A tryptophan set in a helix is the most distinctive residue of this site on YoeB, a putative mRNA interferase from Bacteroidota. Around it lie helical and strand surfaces that mix aliphatic and polar side chains. The binder is a nanobody, numbered sequentially rather than by an antibody scheme. All structures and effects described here are computed, and none has been confirmed by experiment.

Target sequence: MDIIYYDEALADIEFWKKSGNKTIQKKIQQLIIAILKDPYEGIGKPEPLKHDLSSLWSRRINREHRIIYQILNDALHIHSLRGHYK

Starting nanobody: QVQLQESGGGLVQAGGSLKLSCTASGLMFFLAAMGWFRQIARKKREFVASIRSFSGRTNYLDSVKGRFIISRDDAKNTLYLQMNSLKPEDTAVYYCAAAYRHSGLSDEEEYDYWGQGTQVTVSS

Every substitution is made in the nanobody and compared with the running best, which is initially the starting design.

## Trial 1: L27D + F30Y

In CDR1, Leu27 makes a backbone hydrogen bond with target Lys17, and Phe30 rests against target Gln25 and Gln29. What does L27D + F30Y do?

Prediction: Binding is reduced. The pose shifts, leaving Asp27 grazing target Gln29 and Tyr30 meeting target Tyr5 and Ile32. The binder's Met28 and Leu31 both leave target Ile13, which may explain the cost.

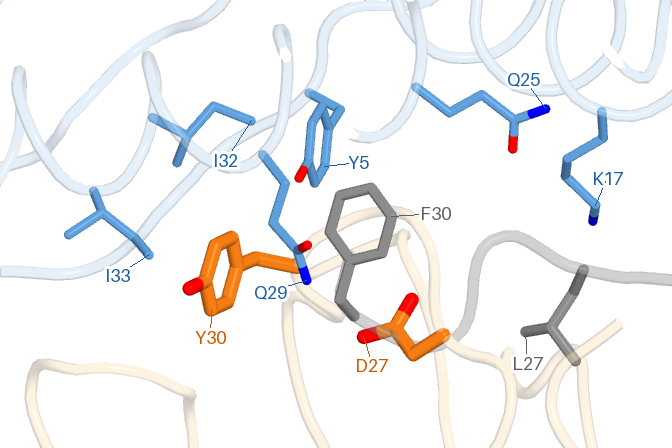
L27D + F30Y near target Tyr5, Lys17, Gln25 and Gln29, with old side chains gray, new ones orange and target residues blue. Here and below, any dashes link polar atoms that lie close in one sampled model; only those that persist from model to model count as bonds in the text.

## Trial 2: E109D

Glu109 in CDR3 has no steady contact with the target. Does shortening it with E109D matter?

Prediction: Binding is essentially unchanged. Asp109 keeps the charge and also stays clear of the target. It is not retained.

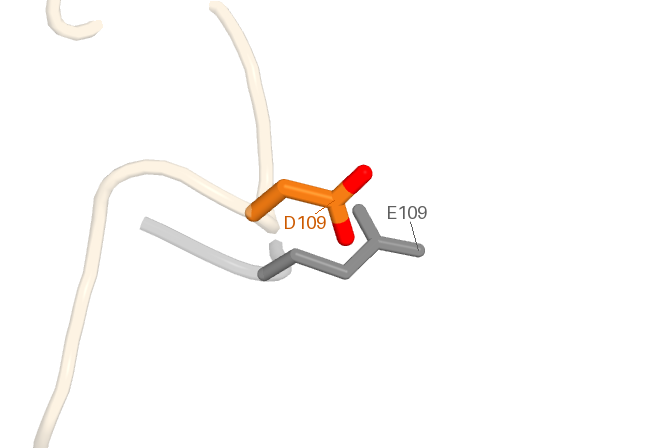
E109D, with no target residue close enough to draw.

## Trial 3: F54L + Y100F

Phe54 in CDR2 nestles among target Ile3, Ile32, Ile33 and Leu36, while Tyr100 in CDR3 covers target Tyr5, Leu10 and Ile13. How does F54L + Y100F fare?

Prediction: Affinity is much lower, and no reliable pose emerges. Both positions stay hydrophobic, so ring shape at 54 or the hydroxyl at 100 may matter.

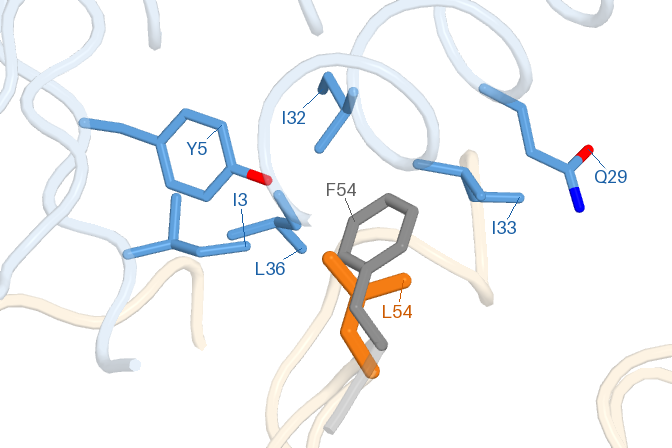
F54L beside target Ile3, Ile32, Ile33 and Leu36.

## Trial 4: Y113T

Tyr113 in CDR3 only brushes target Glu14. What follows from Y113T?

Prediction: Binding is sharply reduced, and the placement of the nanobody becomes uncertain. So light a contact hardly explains this; the ring may also support CDR3.

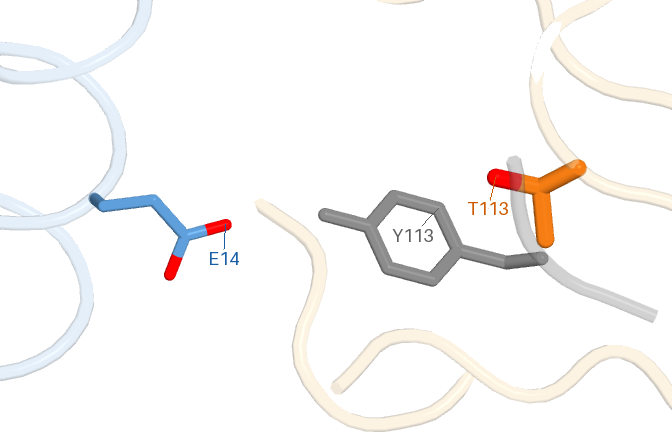
Y113T near target Glu14.

## Trial 5: F30L + L31Y

Phe30 lies along the target's Gln25 and Gln29, and Leu31 touches its Tyr5 and Ile13. What happens when F30L + L31Y moves the aromatic ring one position along?

Prediction: Affinity is far lower, with no dependable pose. Leucine may cover the glutamines poorly, or tyrosine may crowd the neighbouring space.

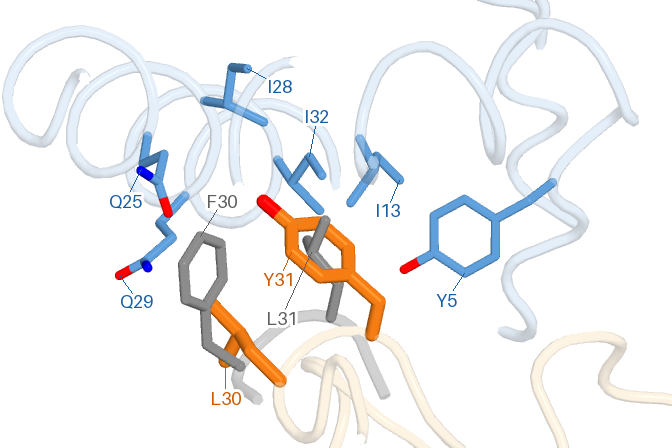
F30L + L31Y among target Tyr5, Ile13, Gln25 and Gln29.

## Trial 6: A99T + G104P + S106T

Ala99, Gly104 and Ser106 in CDR3 make no lasting target contact. What is the effect of A99T + G104P + S106T?

Prediction: Binding is improved, and this becomes the running best. The new residues also stay off the target. Proline and branched threonines could stiffen the loop, though their separate contributions are unknown.

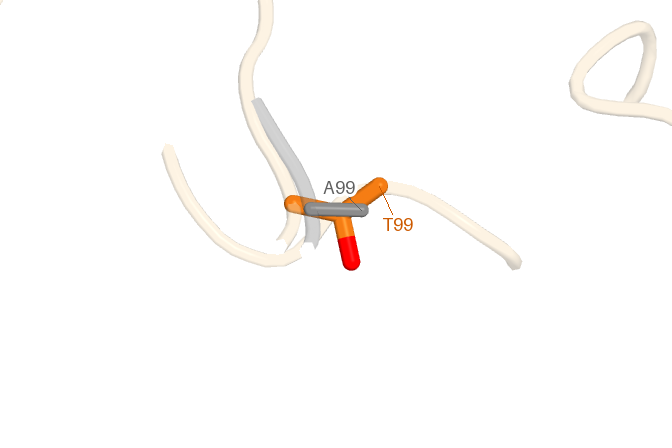
A99T, with no target residue in drawing range.

## Trial 7: Y100N

Tyr100 spreads over target Tyr5, Leu10 and Ile13. How does a small amide, Y100N, compare?

Prediction: Affinity is much lower. Asn100 only skims the same residues, probably because it lacks the ring's broad surface. A new contact between binder Val2 and target Lys17 does not compensate.

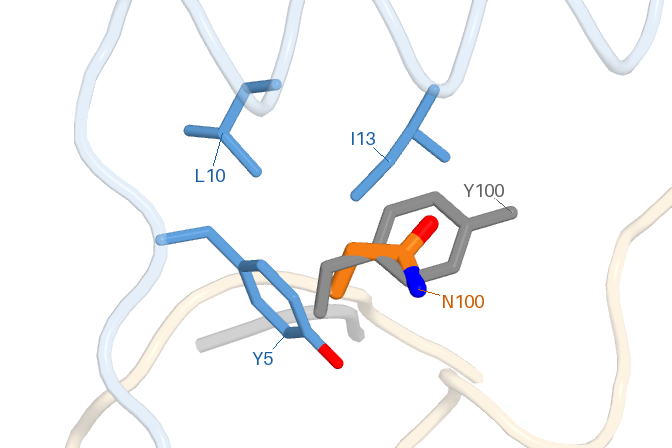
Y100N facing target Tyr5, Leu10 and Ile13.

## Trial 8: S103G

Ser103 in CDR3 has no stable partner on the target. What does removing its side chain with S103G bring?

Prediction: Affinity is higher, making this the running best. Gly103 forms no steady contact, and binder Arg52 loses its salt bridge to target Asp2, so contacts do not explain the gain. Glycine may ease a turn before Pro104.

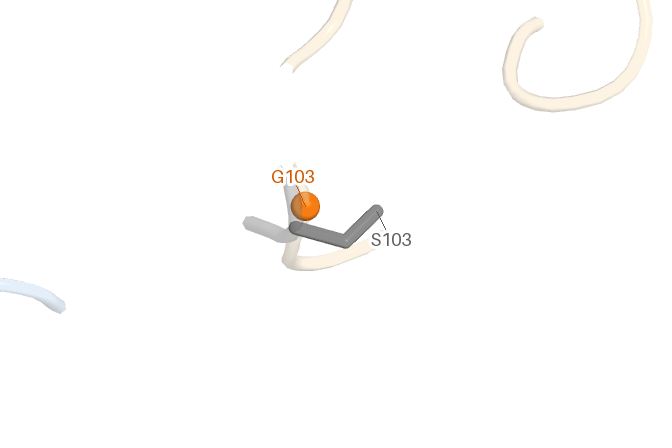
S103G, with no target residue nearby to draw.

## Trial 9: M28I + T99A

Met28 in CDR1 presses against target Ile13 and Gln25, while Thr99 is off the interface. Where does M28I + T99A lead?

Prediction: Binding is greatly reduced. Yet Ile28 touches target Ile13, Trp16, Lys17 and Gln25, and binder Arg52 regains its salt bridge. Ala99 has no steady contact. The cause could be isoleucine's rigid branching or lost loop support from threonine; extra contacts need not mean a better fit.

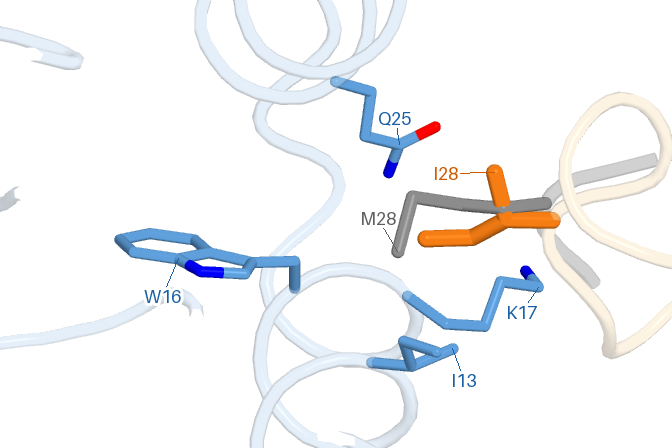
M28I beside target Ile13, Trp16, Lys17 and Gln25.

## Trial 10: F54Y + Y113G

Phe54 occupies the target's Ile3, Ile32, Ile33 and Leu36 patch, and Tyr113 now hydrogen-bonds to target Glu14. What comes of F54Y + Y113G?

Prediction: Affinity is far lower. Tyr54 holds only Leu36, Gly113 loses the hydrogen bond, and binder Tyr100 leaves target Leu10. A hydroxyl may suit the nonpolar patch poorly, but either substitution could be responsible.

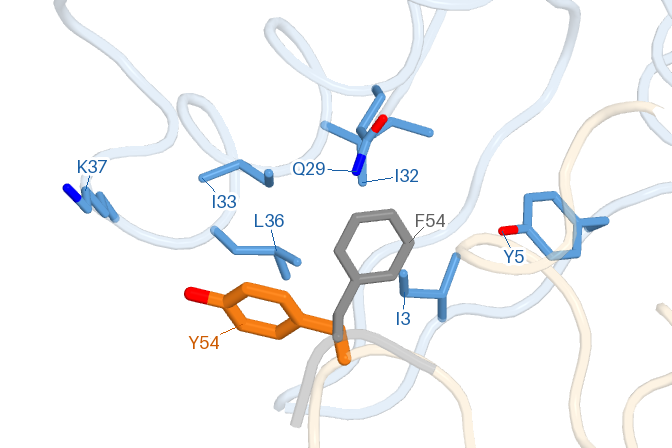
F54Y near target Ile3, Ile32, Ile33 and Leu36.

## Trial 11: E109D

Glu109 still sits away from the target. Does E109D behave differently now that CDR3 has changed?

Prediction: Affinity is about the same, so the running best stands. Asp109 finds no partner, and binder Phe30 slips off target Gln25 at no evident cost.

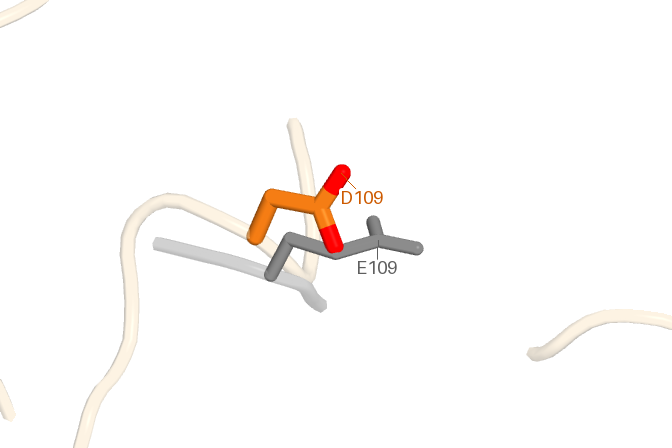
E109D, again with no target residue close enough to show.

## Trial 12: F30Y

Phe30 leans on target Gln25 and Gln29. What does F30Y do on its own?

Prediction: Binding is reduced. Tyr30 keeps Gln29 and hydrogen-bonds to the backbone of Gln25, but binder Leu31 loses target Tyr5. Accommodating the hydroxyl may pull CDR1 out of position.

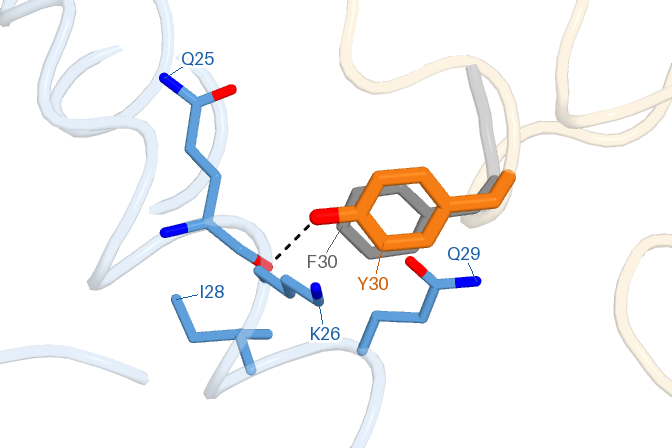
F30Y alongside target Gln25 and Gln29.

## Trial 13: Y113L

The side chain of Tyr113 can donate a hydrogen bond, and here it forms one with target Glu14. How does Y113L compare?

Prediction: Affinity is lower. Leu113 has no steady contact, although binder Leu31 and Tyr100 gain contacts with target Tyr5. As with threonine earlier, the replacement probably lacks tyrosine's reach and ring.

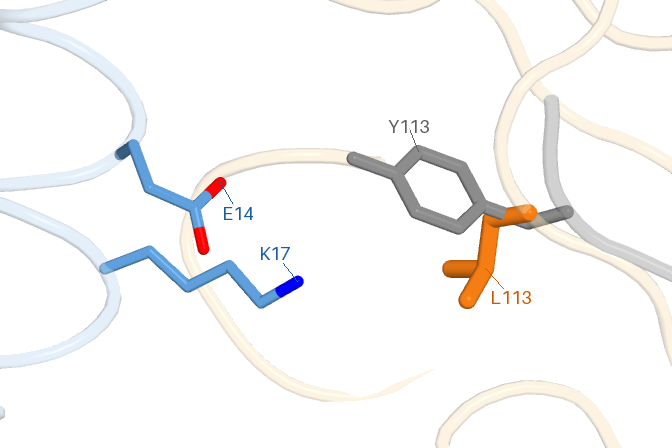
Y113L near target Glu14 and Lys17.

## Trial 14: L27Q

Leu27 now makes only glancing contact with target Lys17. What does the polar L27Q do?

Prediction: Binding is strongly reduced. Gln27 settles against target Gln25, which binder Phe30 leaves, and binder Met28 trades target Ile13 for Trp16. Leucine may help position CDR1 despite touching little itself.

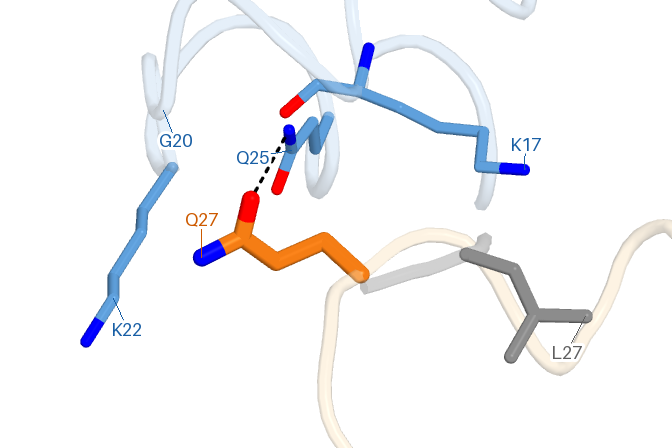
L27Q near target Lys17 and Gln25, with the old binder laid onto the new pose.

## Trial 15: A33N + D107S

Neither Ala33 in CDR1 nor Asp107 in CDR3 holds a steady target contact. How does A33N + D107S fare?

Prediction: Binding is improved, and both substitutions join the running best. Neither new residue engages the target, and binder Phe30 lets go of target Gln25. The contacts offer no explanation; loop shape or the removed negative charge may contribute.

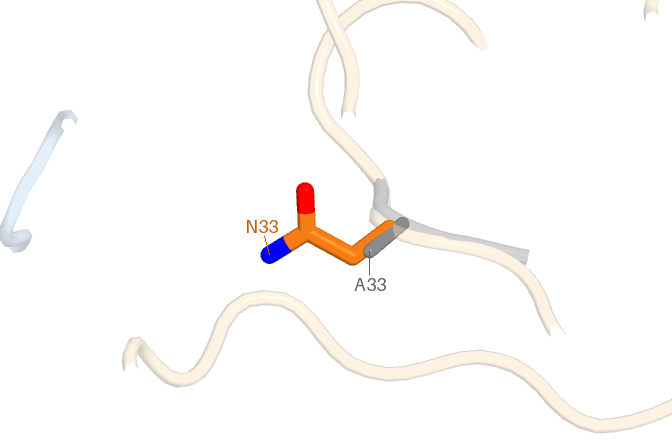
A33N, with no target residue within drawing distance.

## Trial 16: G26E + F30W + Y100L

Gly26 grazes target Lys17, Phe30 rests on target Gln29, and Tyr100 covers target Leu10 and Ile13. What results from G26E + F30W + Y100L?

Prediction: Affinity is much lower. Glu26 still only grazes Lys17, Trp30 adds target Ile28, and Leu100 keeps tyrosine's partners. Binder Tyr113 loses its bond to target Glu14, which may contribute, but no single substitution can be blamed.

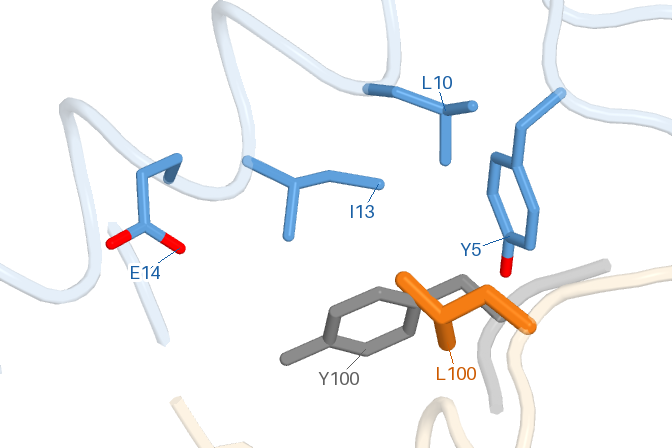
Y100L facing target Tyr5, Leu10, Ile13 and Glu14.

## Trial 17: L27F + F30A + Y100S

Leu27 lightly touches target Lys17, while the rings of Phe30 and Tyr100 lie on the target's helices. What does L27F + F30A + Y100S yield?

Prediction: Binding is severely reduced, and no trustworthy pose remains. Removing both rings probably sacrifices more packing than a phenylalanine at 27 could supply.

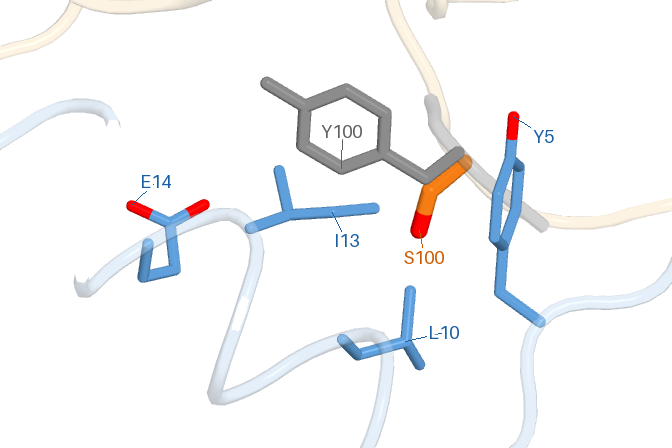
Y100S near target Tyr5, Leu10 and Ile13, with the variant laid onto the earlier design's pose.

## Trial 18: Y100E

Tyr100 sits against target Leu10 and Ile13. What happens when Y100E puts a negative charge there?

Prediction: Affinity is lower. Glu100 touches target Tyr5 and Ile13 and forms a salt bridge with target Lys17, but loses Leu10. The charge pair may soften the loss relative to asparagine, yet apparently cannot replace the ring.

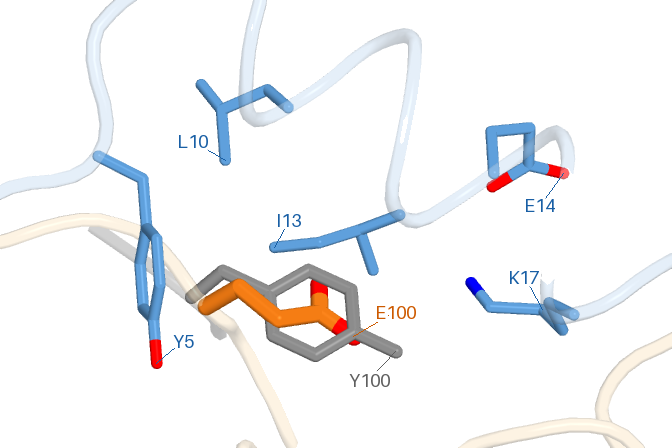
Y100E among target Tyr5, Leu10, Ile13 and Lys17.

## The final design

The best design overall comes from trial 15 and carries A33N + A99T + S103G + G104P + S106T + D107S. Its predicted affinity is much higher than that of the start, and its interface is modelled with confidence.

Final sequence: QVQLQESGGGLVQAGGSLKLSCTASGLMFFLANMGWFRQIARKKREFVASIRSFSGRTNYLDSVKGRFIISRDDAKNTLYLQMNSLKPEDTAVYYCAATYRHGPLTSEEEYDYWGQGTQVTVSS

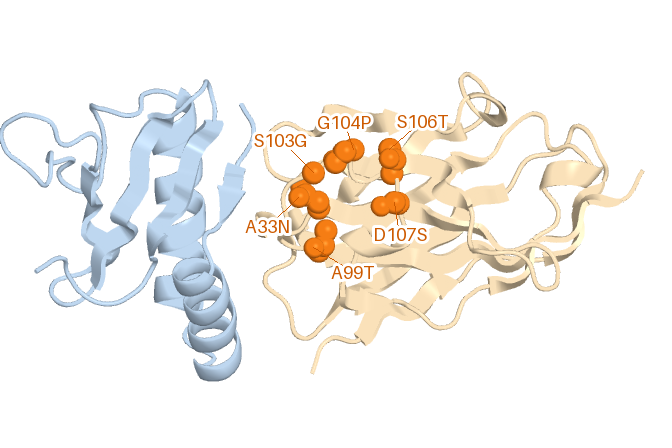
The final complex, with the target pale blue, the binder pale orange and side chains that differ from the start as orange spheres.

## What this target wants

The predictions favor hydrophobic coverage of two target patches. Binder Phe54 fills the one formed by Ile3, Ile32, Ile33 and Leu36. Binder Met28, Leu31 and Tyr100 gather around target Ile13, reaching Lys17 and Gln25, Tyr5, and Leu10 respectively, while Phe30 rests on target Gln29. Single substitutions support tyrosine at 100, phenylalanine at 30 and leucine at 27. The evidence for Met28, Leu31 and Phe54 is less direct, since they change only alongside other residues.

Polar contacts complete the modelled interface. Binder Tyr113 hydrogen-bonds to target Glu14 and fares better than threonine or leucine. Target Asp2 takes a salt bridge from binder Arg57 and a hydrogen bond from His102, which also touches target Ile4.

The predictions argue against shrinking the interface rings, making position 27 polar, or trading packing for a new hydrogen bond or salt bridge. They favor keeping the contact residues and adjusting the loops around them, since every gain here comes from positions that make no steady contact with the target.